The target was a hydrogenase maturation protease from Sulfurimonas, possibly a single domain of the full protein. The site lay across several strands, an adjoining loop and one face of a helix, and the binder was a 77-residue helical minibinder.

Target sequence: MRAVIGYGSSIRGEDAFGLDVIKELQKLPLKETKLFSAHQLTPETVLELQDADEIIFIDTCHDDKNPYALACSLALQSTLNLSHHISPKTIIYMLRSLYAKNPHFYIYSMMSGSFDGITDNVRYKDRVSMTTDHIVSFGGE

Starting binder sequence: MPKVEEKAVKLAREVAKEAIAEGMSDEEIKALAEERLREFLKEQLESGEAPPLSKKDQKFFVRMAQFAVAQAIDNLR

Here is the predicted structure of the unmutated complex.
Amino acid sequence: MRAVIGYGSSIRGEDAFGLDVIKELQKLPLKETKLFSAHQLTPETVLELQDADEIIFIDTCHDDKNPYALACSLALQSTLNLSHHISPKTIIYMLRSLYAKNPHFYIYSMMSGSFDGITDNVRYKDRVSMTTDHIVSFGGE
Amino acid sequence: MPKVEEKAVKLAREVAKEAIAEGMSDEEIKALAEERLREFLKEQLESGEAPPLSKKDQKFFVRMAQFAVAQAIDNLR
């Protein structure tokens, strides 16, 4: 079973990126996939994800120098995001140490310079679509 | 792995920039970048710079850098 969790604030403009990707994924018939939306990651999130063999995290990172840049990673070394209290690294560490689980995991991020609104709606929606398509094509295998 | 991922993203951007200057289409650029990233990953695994990765994780690695290619194309066109 694959878990996909998009998190961020629906009222902070482009910080909703992960939530908007989940909304697009909800429109699609995905095999063996559970979708989650959250304001932030919490220790309770670990309980919800403990049975997943694969976890995809989708968020927004603040970076006003490269807005709308997309990144993804399979590494645990993520920088602390001031808008998030618990990181994917923390969730994976807790799964490993407390539940003896070692799922595959991947992190998708969009870079944003604006948490007050969506600066470029066309580019924002394009980035949501690109990330959605990437997840669909990757998970179908 | 973060160092290897950073190098892969940089390579993808350099390939896209050079290929655009040569007049290649978006599809040709994406194909070239994928080829170069697969070669790069192979070298990193053989040298030990990258740890052993599952086949699925290797596939994701190549797809990870495709975001960098798509962004470079969008920014330069």

All structures and effects on binding described here came from computational prediction, not from laboratory measurement. In the starting model, binder helix 3 lay along the target's strands and helix, while the binder's N-terminus met the target around S73 to Q77. Each trial mutated the baseline, meaning the best design up to that point.

## Trial 1: D57G

The mutation D57G removed a binder side chain in helix 3 that hydrogen-bonded to target Y106. Introducing it decreased the predicted affinity, and it was dropped. The variant could not be placed reliably on the target. Glycine cannot make that side-chain bond and tends to destabilize helices, so either effect may have contributed.

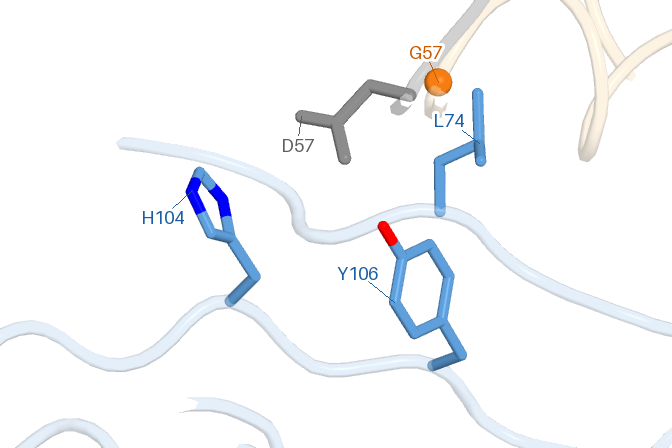
D57G near target L74, H104 and Y106, with the old side chain in gray, the new in orange and target residues in blue. The close-ups each come from a single predicted structure, whose polar contacts are dashed; only those that persist from model to model count as bonds in the text.

## Trial 2: K59L/F67N

In binder helix 3, K59 rested on target F138 and formed a salt bridge with E141, while F67 lay against target L70, A71, C72, Y108 and H134. According to the model, K59L/F67N decreased binding, so the baseline stood. No trustworthy arrangement emerged. A small polar asparagine probably suited that largely nonpolar patch poorly, but the lost charge at 59 could also have mattered.

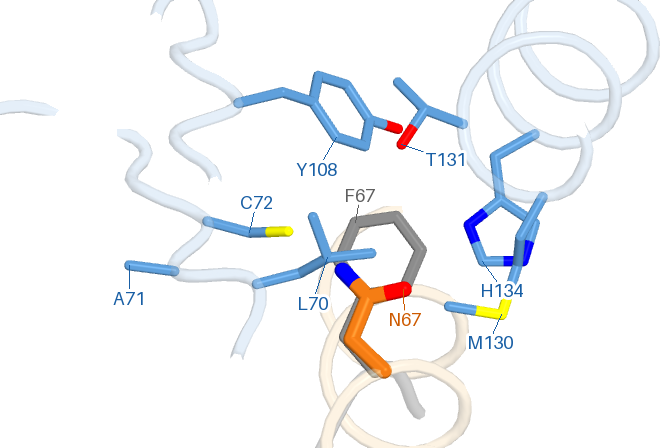
F67N among target L70, A71, C72, Y108 and H134.

## Trial 3: M1A

M1A shortened the binder's first residue, which touched target L74. The binder bearing it was predicted to stick less well than the baseline, and methionine stayed. Its position on the target was uncertain, leaving no contacts to explain the loss.

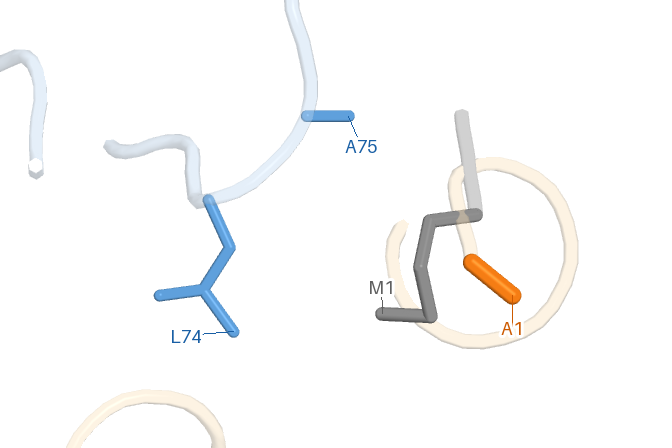
M1A beside target L74 and A75.

## Trial 4: K56H/Q71N

These mutations sat toward opposite ends of helix 3. Binder K56 formed a salt bridge with target E54 and touched F138, while binder Q71 touched target A69 and hydrogen-bonded to the L70 backbone. Introducing K56H/Q71N greatly increased the predicted affinity, and both were carried forward.

H56 hydrogen-bonded to target E54 and lay against Y106 and F138, and binder K59 gained a bond to the F138 backbone. N71 kept glutamine's contacts with a shorter side chain. Histidine's ring may have suited its aromatic neighbors, and asparagine may have given up less flexibility on binding, but neither mutation was tested alone.

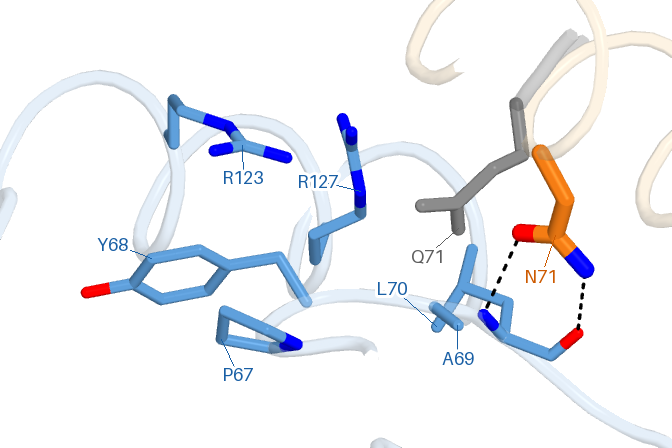
Q71N near target Y68, A69, L70, R123 and R127.

## Trial 5: K7E/Q66D

Binder K7, in helix 1, had no lasting contact with the target, and Q66, in helix 3, leaned on target H134. In the model, K7E/Q66D increased binding, and the pair joined the baseline.

E7 likewise made no stable contact, D66 only grazed H134, and binder M1 gained contact with target A75. These contacts hardly explained the gain. Both mutations made the binder more negative, so a longer-range electrostatic effect was one possibility.

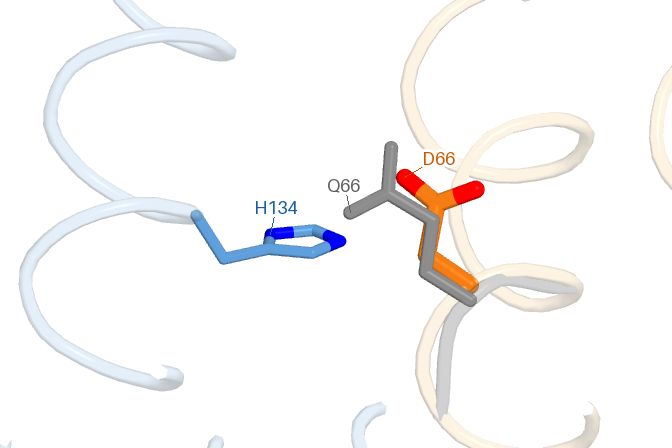
Q66D next to target H134.

## Trial 6: L53W/F60L

Binder L53, in a loop, just brushed target L74. F60, in helix 3, was nestled among target C72, S73, L74, Y106, Y108 and F138. The binder bearing L53W/F60L was expected to stick far worse than the baseline and was discarded.

W53 settled against L74, but L60 did not reach S73 or Y108. The binder's N-terminal region also lost contacts, including the bond from E5 to target S73. Leucine probably underfilled the pocket, although the bulky tryptophan could have shared the blame.

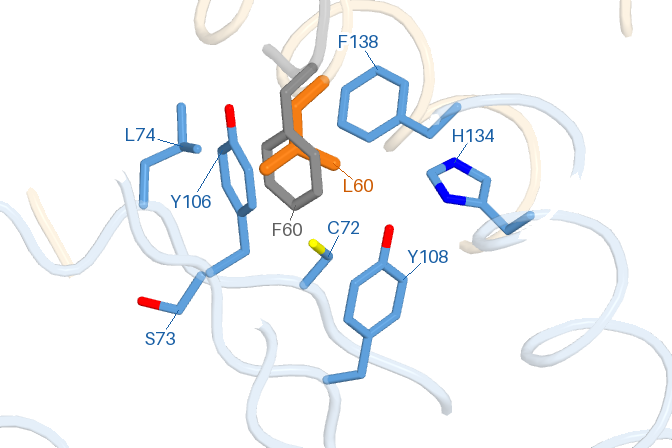
F60L amid target C72, S73, L74, Y106, Y108 and F138.

## Trial 7: F67L/N71Q

Binder F67 now touched target L70, A71, C72, Y108, T131 and H134, while N71 held target A69 and the L70 backbone. Introducing F67L/N71Q lowered the computed affinity, and neither mutation was kept.

L67 reached target M130 but gave up A71 and T131. Q71 still bonded to the L70 backbone. Binder D74 lost its salt bridge to target R123 and came near the like-charged D126. A smaller residue at 67 and a longer one at 71 may together have shifted this end of the helix.

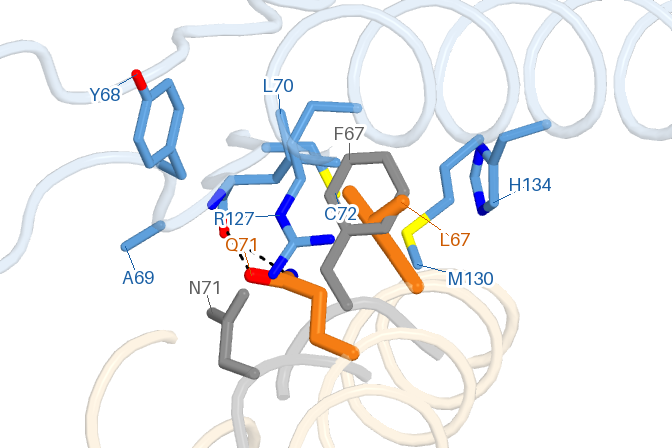
F67L/N71Q with target A69, L70, C72, M130 and H134.

## Trial 8: F61Y/N71L

Binder F61, in helix 3, made only glancing contact with target L74, and N71 bonded to the target's L70 backbone beside A69. According to the model, F61Y/N71L sharply decreased binding, leaving the baseline in place.

Y61 sat against L74, and L71 kept contact with A69 but lost the hydrogen bond. Leucine resembles asparagine in size but lacks its amide, so it may have left a target backbone group without a partner. The tyrosine's contribution could not be separated out.

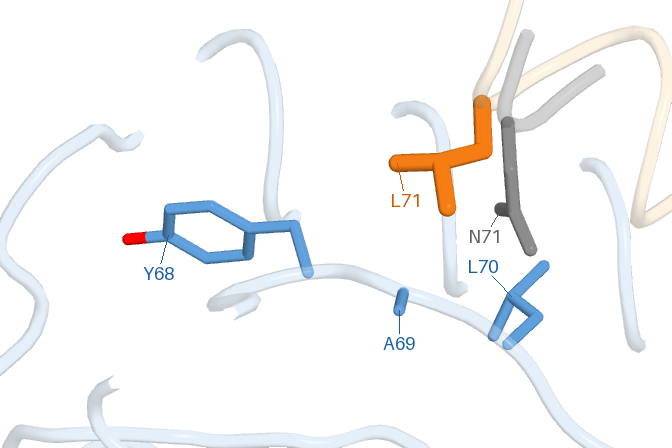
N71L beside target Y68, A69 and L70.

## Trial 9: P2Q/D66M

Binder P2 began helix 1 and rested on target A75, while D66 scarcely met target H134. The binder carrying P2Q/D66M was predicted to hold on far less well than the baseline and was set aside.

Q2 hydrogen-bonded to target Q77 in place of touching A75, and M66 found no consistent partner. Binder E5 lost its packing against A75, and K59 traded its bond to the target's F138 backbone for a salt bridge with E141. Losing proline's rigidity, the negative charge at 66, or both could have been responsible.

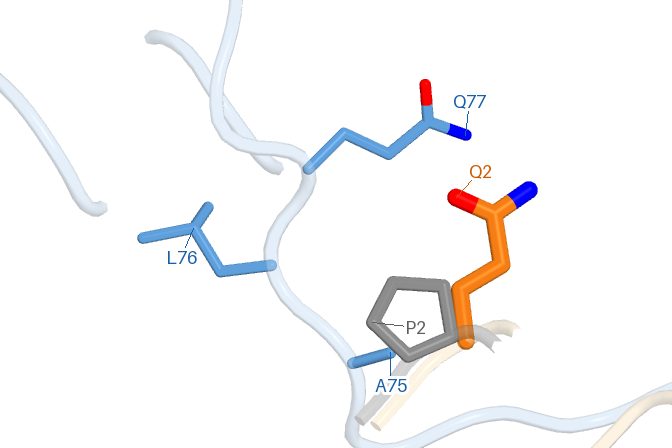
P2Q near target A75, L76 and Q77.

## Trial 10: E5D

Binder E5, in helix 1, hydrogen-bonded to target S73 and to the backbone of L74 and A75. Introducing E5D, which kept the charge but removed one methylene group, greatly decreased the predicted affinity, so glutamate stayed.

D5 only skimmed those residues, and binder M1 lost contact with L74. Hydrogen bonds tolerate little change in distance, and aspartate was probably too short to make them.

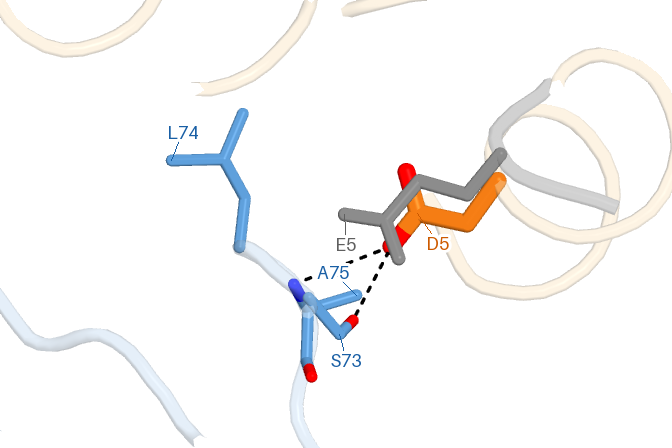
E5D facing target S73, L74 and A75.

## Trial 11: E5Y

E5Y put a large aromatic residue in place of the same glutamate, the partner of target S73, L74 and A75. The model indicated much weaker binding, and the mutation was rejected.

Y5 lay against L74 without any of the hydrogen bonds, and binder M1 and P2 lost their contacts with L74 and A75. Together with E5D, this suggested that the position needed both glutamate's reach and its carboxylate.

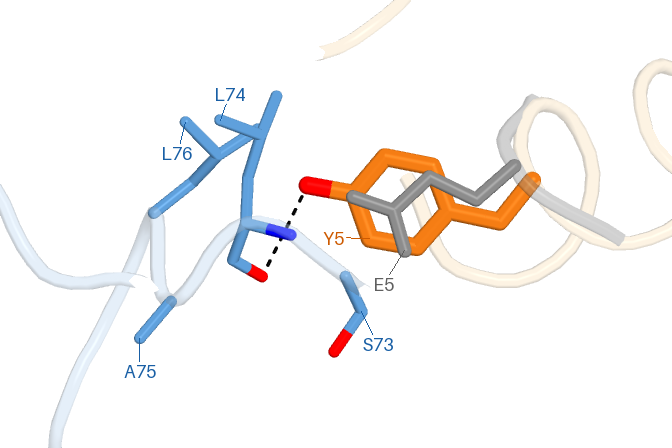
E5Y alongside target S73, L74, A75 and L76.

## Trial 12: P2R

P2R replaced the binder proline that rested on target A75, this time with no accompanying mutation. The resulting binder was expected to stick worse than the baseline, and proline was retained.

Like glutamine before it, R2 hydrogen-bonded to target Q77 while binder E5 lost its packing against A75. Proline may have helped shape the start of helix 1 in a way that a new hydrogen bond could not replace.

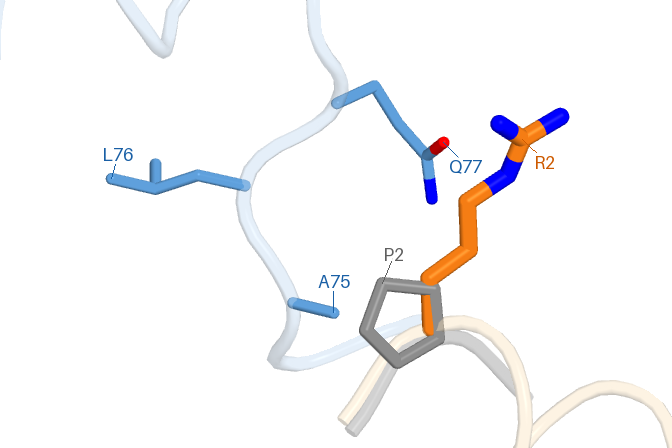
P2R near target A75, L76 and Q77.

## Trial 13: R63M

Binder R63, midway along helix 3, lay against target H134, bonded to it through its own backbone, and hydrogen-bonded to target S137. Introducing R63M increased the predicted affinity, and the variant became the baseline.

M63 kept the backbone bond and packed against H134, S137 and F138. Binder D57 and F61 gained contact with target L74, and K59 bonded to the S137 backbone, although binder M1 and P2 lost their contacts with L74 and A75. An uncharged, flexible side chain probably fitted this partly aromatic helix face better.

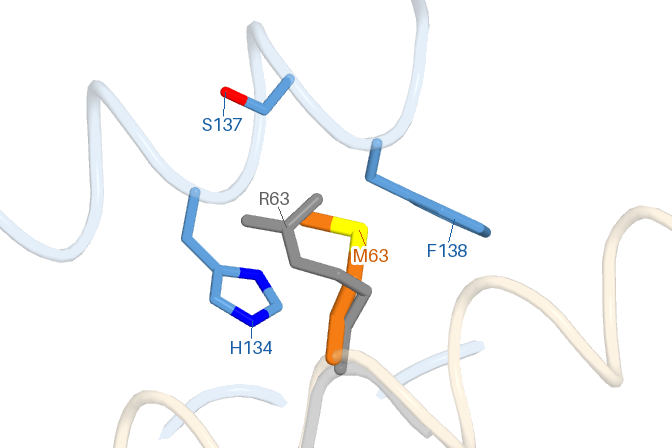
R63M against target H134, S137 and F138.

## Trial 14: F60W

F60W enlarged the binder ring that sat among target C72, S73, L74, Y106, Y108 and F138. According to the model, it decreased binding greatly, and it was not adopted.

W60 kept most of those neighbors and hydrogen-bonded to Y108, and the binder's N-terminus regained contacts. However, binder K59 lost its bond to the F138 backbone, F61 left target L74, and F67 left target A71. The larger ring may have wedged helix 3 out of its close fit.

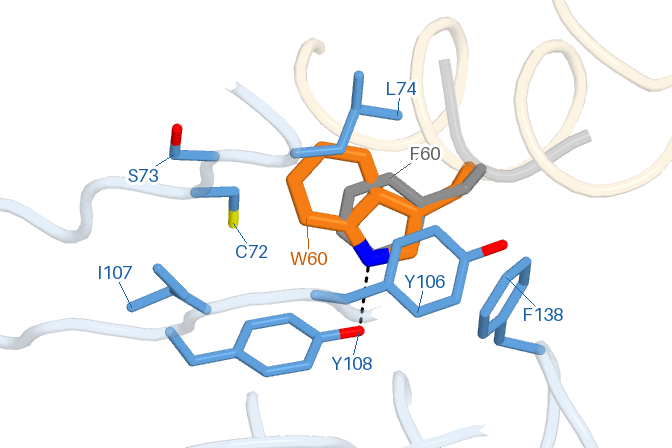
F60W amid target C72, S73, L74, Y106, Y108 and F138.

## Trial 15: F60Q/N71L

F60Q put a polar amide in place of the binder ring held by target Y106, Y108 and F138, while N71L removed the amide bonded to the target's L70 backbone. The binder bearing both was predicted to stick far worse than the baseline, which remained unchanged.

The model settled on no reliable placement. Each mutation plausibly mismatched the polarity of its surroundings, consistent with earlier losses at both positions, but their separate effects were unknown.

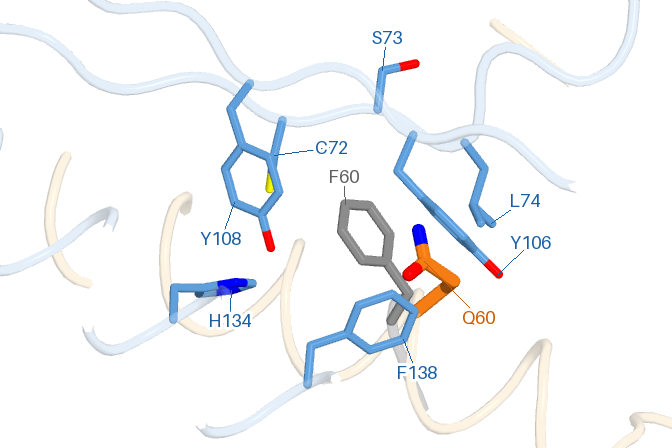
F60Q, laid onto the earlier design's pose, among target C72, L74, Y106, Y108 and F138.

## Trial 16: F67L/D74Y

Binder F67 spanned the target's L70 to C72 strand and its helix at T131 and H134. D74, near the end of helix 3, formed salt bridges with target R123 and R127. Introducing F67L/D74Y greatly reduced the computed affinity, and both mutations were dropped.

The modelled complex was too uncertain to read contacts from. Tyrosine lacked the charge to pair with the arginines, and leucine offered less surface than phenylalanine, so both may have hurt.

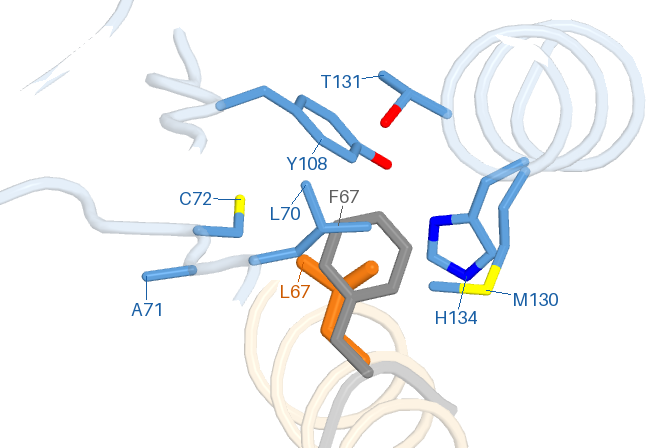
F67L among target L70, A71, C72, Y108, T131 and H134.

## The resulting design

The best design came from trial 13 and carried K7E/K56H/R63M/Q66D/Q71N. It was predicted to bind far better than the starting binder, and its interface was modelled with confidence.

Final binder sequence: MPKVEEEAVKLAREVAKEAIAEGMSDEEIKALAEERLREFLKEQLESGEAPPLSKHDQKFFVMMADFAVANAIDNLR

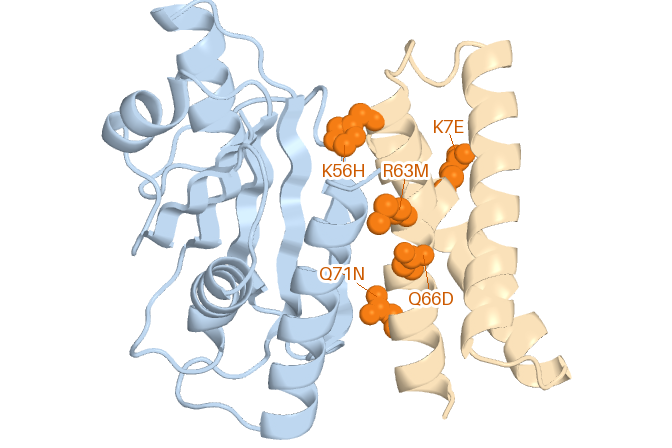
The whole final complex, with the target in pale blue, the binder in pale orange and side chains that differ from the start as orange spheres.

The predictions favored a helix 3 with a nonpolar center: F60 in the pocket lined by target Y106, Y108 and F138, F67 between strand and helix, and M63 against the target helix. Polar contacts flanked that center. At one end, binder H56 bonded to target E54, D57 to H104 and Y106, and K59 to the backbone around F138. At the other, binder N71 bonded to the target's L70 backbone and D74 paired with R123 and R127. In helix 1, the predictions favored glutamate at 5 to reach target S73 and L74, preceded by M1 and P2. The preferences for H56 with N71, and for acidic residues at 7 and 66, rested on paired mutations, as did those at 59, 67 and 74.

The changes to avoid, by these predictions, were a larger, smaller or polar residue at binder position 60, a smaller one at 67, glycine at 57, and a shorter or aromatic one at 5. Designs that gave up the amide at 71 or the negative charge at 74 were also disfavored.